A tryptophan on a loop of the target, a bacterial PPOX class F420-dependent oxidoreductase, was the landmark of this site: three helices of the starting minibinder met it. Nearby lay a largely hydrophobic stretch of strands and several basic side chains. Every structure and outcome described here was computationally predicted, not measured.

Target sequence: MSDVIPDKYKDLLTTKAALAHLGTIMRDGRPQVTPIWFSYDGEHILLNSAKGRVKDRNMRARPKVALSIVDPDNAFRYVQIMGTITEITEDGADAHVDTLAQKYLGKPRYPWRQPGEVRVIYKITPDRAQASG

Starting binder sequence: SPFSVMDDPELTPEEKAELQERIDANGMSPESLFMLAASYEERAKSAGGEEAERLRKFAAAVKRLLGKRYGSKTVDAEVEQLRAFFR

Co-folded model of the target and the binder:
Amino acid sequence: MSDVIPDKYKDLLTTKAALAHLGTIMRDGRPQVTPIWFSYDGEHILLNSAKGRVKDRNMRARPKVALSIVDPDNAFRYVQIMGTITEITEDGADAHVDTLAQKYLGKPRYPWRQPGEVRVIYKITPDRAQASG
Amino acid sequence: SPFSVMDDPELTPEEKAELQERIDANGMSPESLFMLAASYEERAKSAGGEEAERLRKFAAAVKRLLGKRYGSKTVDAEVEQLRAFFR
Repeated sequence: MSDVIPDKYKDLLTTKAALAHLGTIMRDGRPQVTPIWFSYDGEHILLNSAKGRVKDRNMRARPKVALSIVDPDNAFRYVQIMGTITEITEDGADAHVDTLAQKYLGKPRYPWRQPGEVRVIYKITPDRAQASG
Repeated sequence: SPFSVMDDPELTPEEKAELQERIDANGMSPESLFMLAASYEERAKSAGGEEAERLRKFAAAVKRLLGKRYGSKTVDAEVEQLRAFFR
């Protein structure tokens, strides 16, 4: 069950700074879709957010998620991933959000930290993937 | 909510309610609000008439909200950078 993501689309997870459009499930069963930054370590898709936000609560309570990742250079090229949150950790989360700032902003550090904020990594195991373009 | 547009001087009560719902739905994070403003500005470029005006108005309100915390010049620069993701 490793590696459902087709190799020819892995540049969208690694070398290109593509946004993920993340789908989570609200308490009332509605989907919620938002853009989010992410990284990929070859096994998991890693999201970063702060403890207590809506998506934090959604993913803790209802761990089935979906991602659409569109090529920033070709709107018809994308990968769709259905996944499950299989780990939630604070370990390394401060360093991880700084790596996302480098990927998406070209800055060494995440510039928008809030006082008292606790950063969290969400590890998504891809269950299925489909690609087009 | 740490991010509220209910005191925004340029929005109608209906606009405040609609935009506040979007802000709440986006998880109340600075990165998501910066991206929301960037998305609104890019979408306004290709929208027509009243929709473009509405999108610009909402982008401006989100930027005013972010500007209270991060300064308006910083917000303008960072929203501009992020627009590339919505082109």

The first variant made the substitution G27D in a binder loop, where glycine had only grazed the target's Arg53 and Val54. It ranked higher than the start and was kept. Asp27 rested against both residues and hydrogen-bonded to the backbone of Val54, probably anchoring the loop as a glycine, with no side chain, could not.

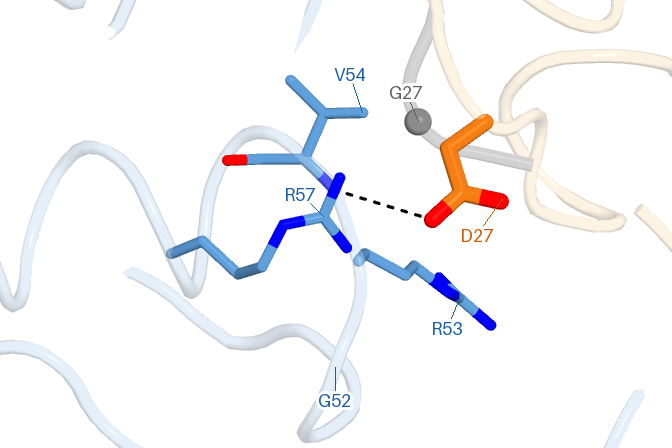
G27D beside target Arg53 and Val54, with the old side chain in gray, the new one in orange and target residues in blue. These views use one predicted model apiece and draw its polar contacts as dashes; the text goes by what most predictions agree on, which may be fewer bonds.

F34A removed a ring in the binder's second helix that had leaned on the target's loop tryptophan, Trp112. This variant ranked higher and became the best design so far. Ala34 still touched Trp112, and binder Glu78 gained a salt bridge to target Lys107, although some contacts elsewhere were lost. The smaller residue may have let the target loop settle more comfortably.

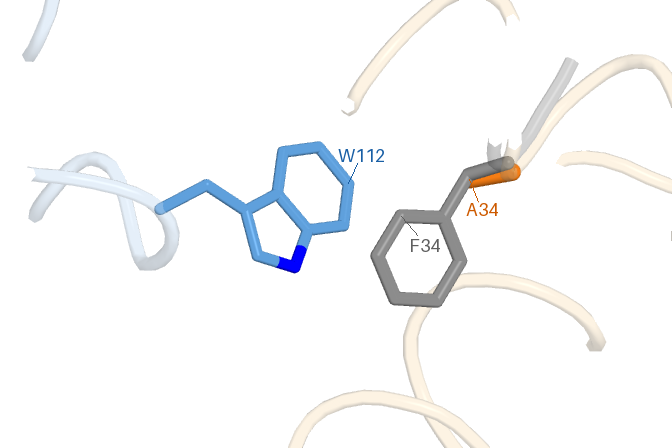
F34A next to target Trp112.

D27Y and E31F replaced two acids with aromatics. Binder Asp27 had hydrogen-bonded to the backbone of target Val54 and Lys55 and paired with the lysine's charge, while binder Glu31 had touched target Trp37, Tyr110 and Trp112, hydrogen-bonding to the tyrosine. The pair ranked far lower and was dropped. The binder could not be placed reliably, so lost polar bonds were only a plausible cause, and neither substitution could be blamed alone.

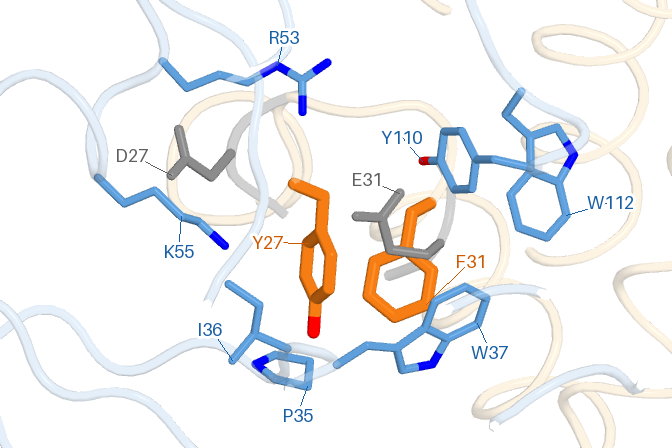
D27Y and E31F, with target Trp37, Arg53, Lys55, Tyr110 and Trp112.

E31M changed only that glutamate, the hydrogen-bond partner of target Tyr110. The result ranked far lower and was discarded. Met31 reached target Ile36, Trp37 and Trp112 but left Tyr110, and binder Met35 lost target Pro35. Hydrophobic contact apparently could not replace the carboxylate.

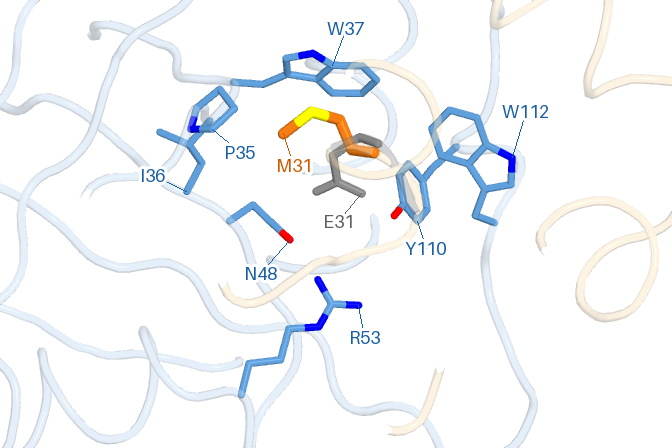
E31M among target Ile36, Trp37, Tyr110 and Trp112.

Next came D27F with R69K, altering the aspartate that held target Val54 and Lys55 and a third-helix arginine lying against target Gln114. This combination ranked far lower than the best design so far and was set aside. No dependable arrangement of the complex emerged, so contacts could not explain the result.

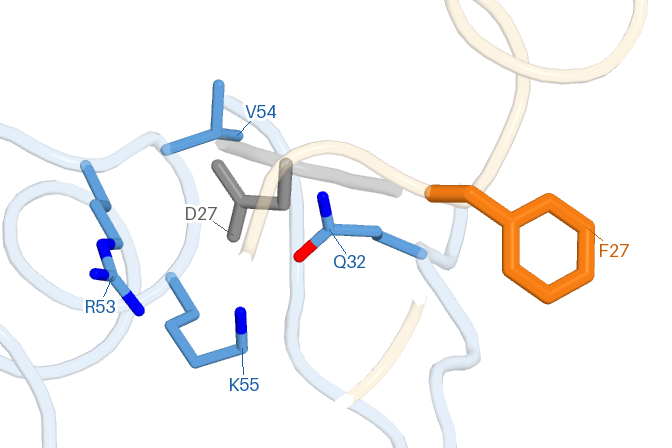
D27F near target Arg53, Val54 and Lys55, with the variant laid onto the earlier design's pose.

E31L put a branched hydrocarbon where glutamate had met target Trp37, Tyr110 and Trp112. It ranked lower, and Glu31 stayed. Like methionine, leucine touched target Ile36, Trp37 and Trp112 without bonding to Tyr110, again suggesting that this position needed a polar tip despite its aromatic surroundings.

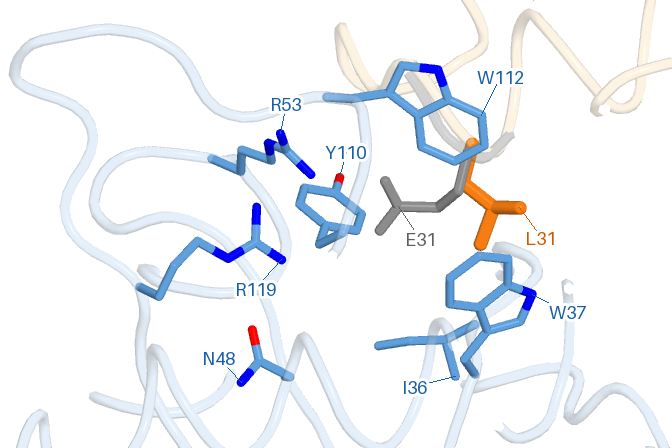
E31L with target Ile36, Trp37, Tyr110 and Trp112.

D27F was then paired with M28D in the same binder loop. Asp27 had bonded to target Val54 and Lys55, whereas binder Met28 had only brushed target Arg53. The variant ranked lower and was not kept. Phe27 lay against target Pro35, and Asp28 took over the salt bridge to Lys55. That seemingly failed to repay the lost backbone hydrogen bonds, though neither substitution was tested alone.

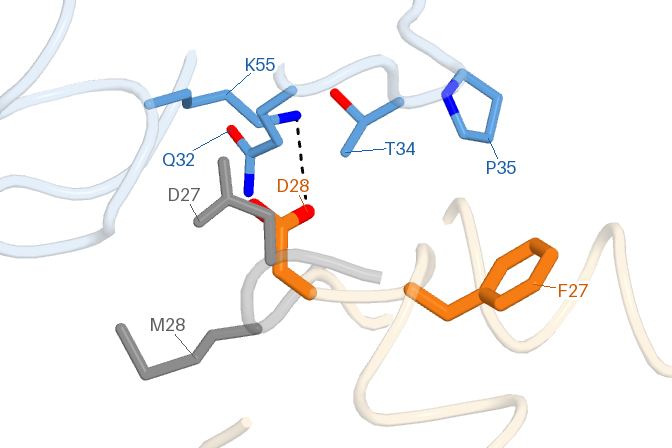
D27F and M28D near target Pro35 and Lys55, with the old binder laid onto the new pose.

S32E lengthened a second-helix residue that had scarcely reached target Pro35. Ranking higher, it joined G27D and F34A in the best design so far. Glu32 formed a salt bridge with target Lys55, while binder Asp27 gave up its bonds to that lysine. The longer acid was probably better placed to meet the charge.

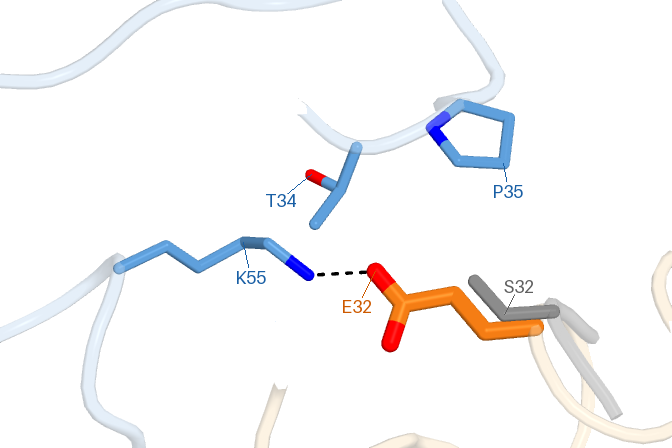
S32E beside target Pro35 and Lys55.

S29E added an acid to the binder loop, where serine had rested against target Arg53. The ranking hardly moved, and serine was retained. Glu29 hydrogen-bonded to target Ser49 and formed a salt bridge with target Lys55. Perhaps these bonds only offset the cost of removing water from another charge, especially as the lysine already had a partner.

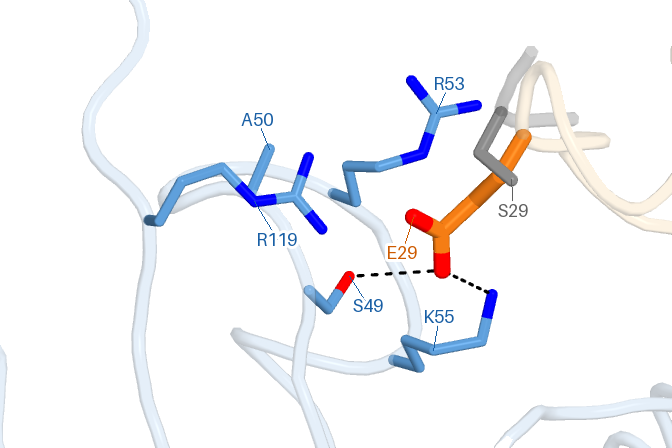
S29E with target Ser49, Arg53 and Lys55.

In the binder's fourth helix, L82W enlarged a leucine that had contacted target Tyr104 and Leu105. The variant ranked far lower and was abandoned. Trp82 reached target Leu19 and Trp37 instead, while binder Glu31 and Met35 both lost contact with Trp37. The bulky indole likely displaced its neighbors.

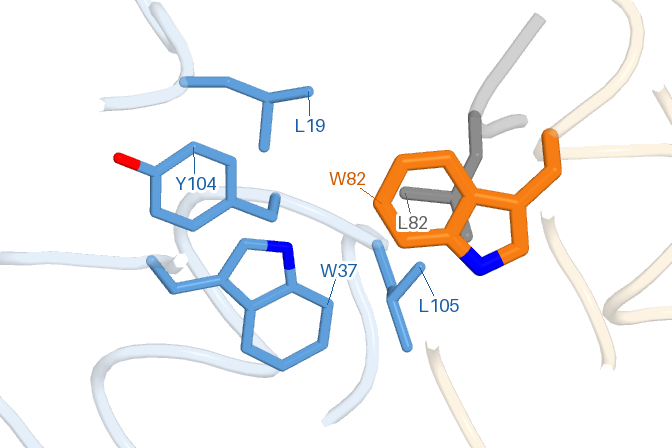
L82W among target Leu19, Trp37, Tyr104 and Leu105.

R69I replaced the binder arginine, which by then hydrogen-bonded to target Gln114. The two designs ranked about equally, so arginine remained. Ile69 made only marginal contact with Gln114, implying that the hydrogen bond had contributed little.

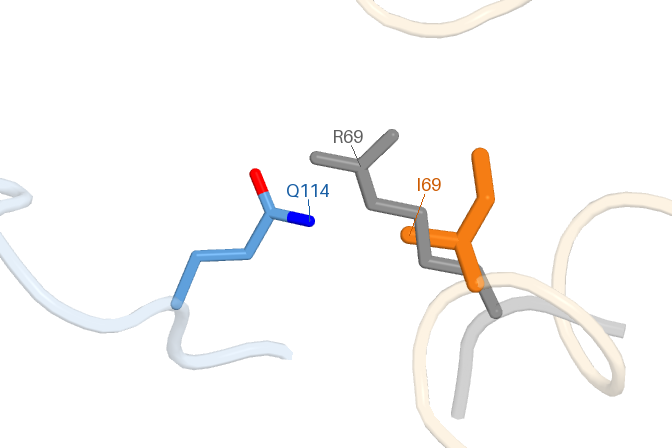
R69I near target Gln114.

Y70W and Q81T came together. Binder Tyr70, in the third helix, had touched target Trp112 and hydrogen-bonded to target Gln114; binder Gln81, in the fourth, had met target Leu105. The variant ranked higher, and both substitutions were carried forward. Trp70 lay against Trp112 and Gln114, Thr81 still met Leu105, and binder Glu78 gained a hydrogen bond to Trp112. A broader ring may have supported the target loop better, but the credit could not be divided.

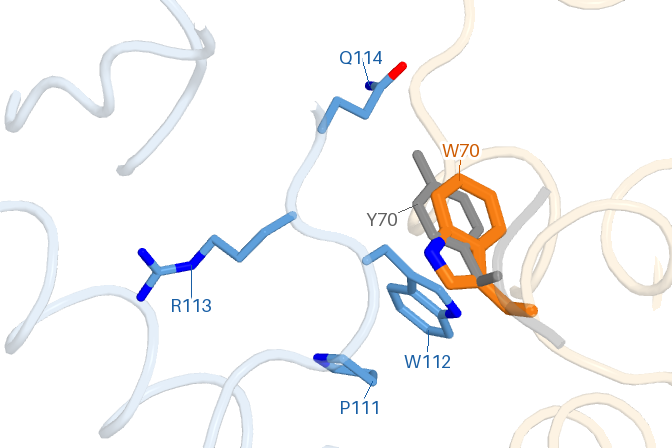
Y70W beside target Trp112 and Gln114.

T74Y altered a fourth-helix threonine at the fringe of target Lys107. It left the ranking essentially unchanged and was not adopted. Tyr74 made equally little contact, so the position probably lay too far out to matter.

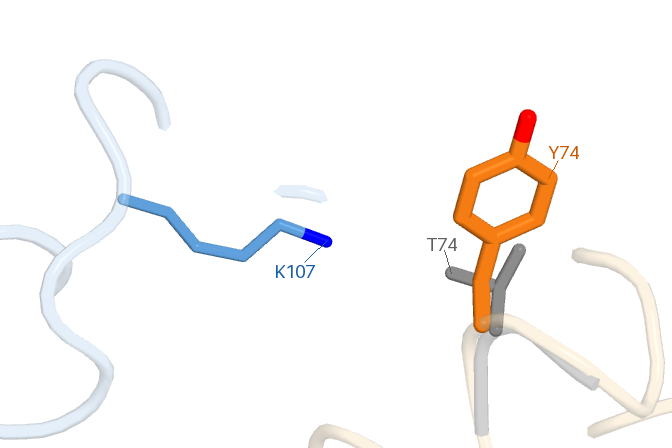
T74Y near target Lys107.

F3Y added a hydroxyl to a ring near the binder's N-terminus that had leaned on target Gln114. This ranked about level with the best design so far, which kept phenylalanine. Tyr3 hydrogen-bonded to Gln114, apparently exchanging one modest interaction for another.

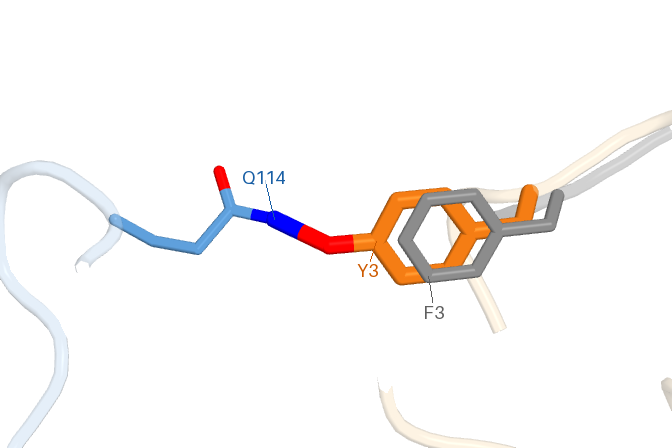
F3Y next to target Gln114.

M35A shortened a second-helix side chain that had spanned target Leu19, Pro35 and Trp37. The design ranked far lower, so methionine stayed. Ala35 retained only a faint contact with Pro35, most likely leaving a gap over the hydrophobic strands.

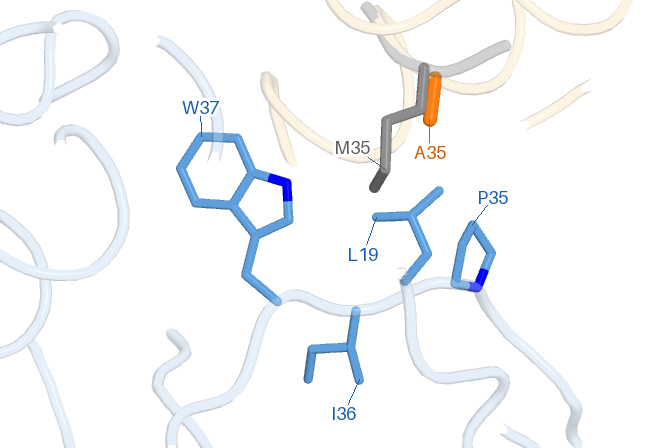
M35A with target Leu19, Pro35 and Trp37.

A34M and L82V enlarged the binder residue beside target Trp112 and shrank the one beside target Leu105. Together they ranked far lower, and neither was kept. Met34 still touched Trp112, but Val82 nearly lost Leu105; binder Met35 also lost target Trp37, and binder Phe86 lost target Leu19. Crowding at position 34, a cavity at 82, or both could have been responsible.

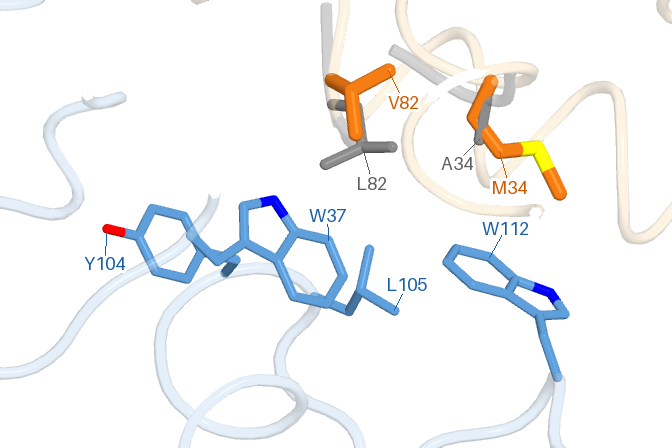
A34M and L82V with target Trp37, Leu105 and Trp112.

N26S trimmed a first-helix asparagine that had rested on target Thr34. The variant ranked much the same and was not carried forward. Ser26 only skimmed target Gln32, Thr34 and Lys55, suggesting that the original contact was dispensable.

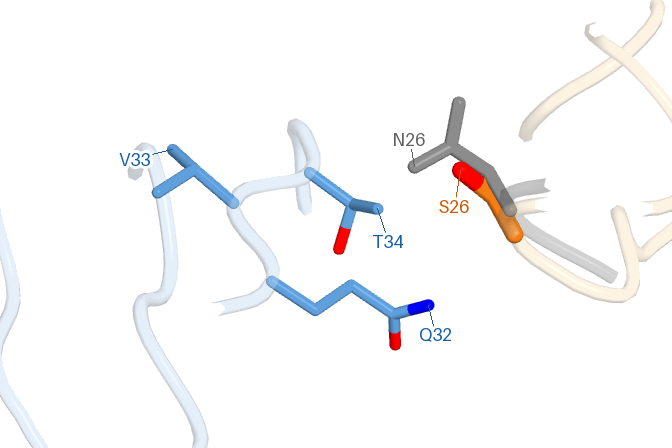
N26S near target Gln32 and Thr34.

The best design overall combined G27D, S32E, F34A, Y70W and Q81T. It ranked far higher than the start, and its interface was predicted with confidence.

Final binder sequence: SPFSVMDDPELTPEEKAELQERIDANDMSPEELAMLAASYEERAKSAGGEEAERLRKFAAAVKRLLGKRWGSKTVDAEVETLRAFFR

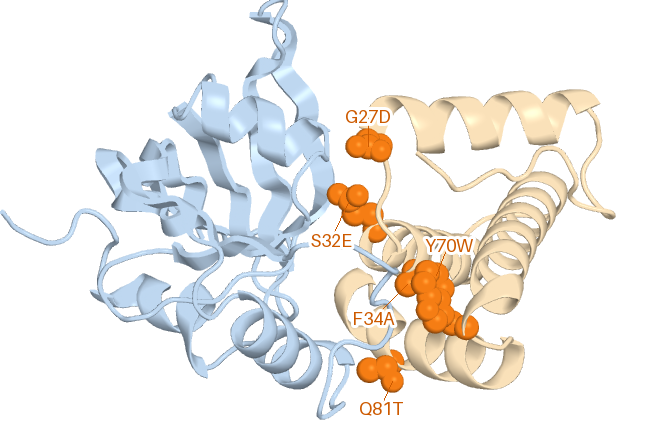
The final complex, with the target in pale blue, the binder in pale orange and the side chains that differ from the start as orange spheres.

The predictions favored a binder with well-placed acids around a closely fitted hydrophobic center. Binder Asp27 bonded to the backbone of target Val54, binder Glu32 paired with target Lys55, and binder Glu31 engaged target Tyr110, Arg53 and Arg119. At the center, they favored a long nonpolar side chain at binder position 35 to cover target Leu19, Pro35 and Trp37, and a medium-sized one at 82 against target Leu105. Binder Phe85 and Phe86 extended this surface but were never varied. Target Trp112 was best accommodated by a small residue at binder position 34, with binder Glu78 and Trp70 alongside, the latter tested only together with Thr81.

The predictions disfavored hydrophobic replacements for binder Glu31, truncation of Met35, tryptophan at 82 and every combination that put an aromatic at 27. They were largely indifferent to the substitutions tried at binder positions 3, 26, 29, 69 and 74, even those that added a hydrogen bond or salt bridge.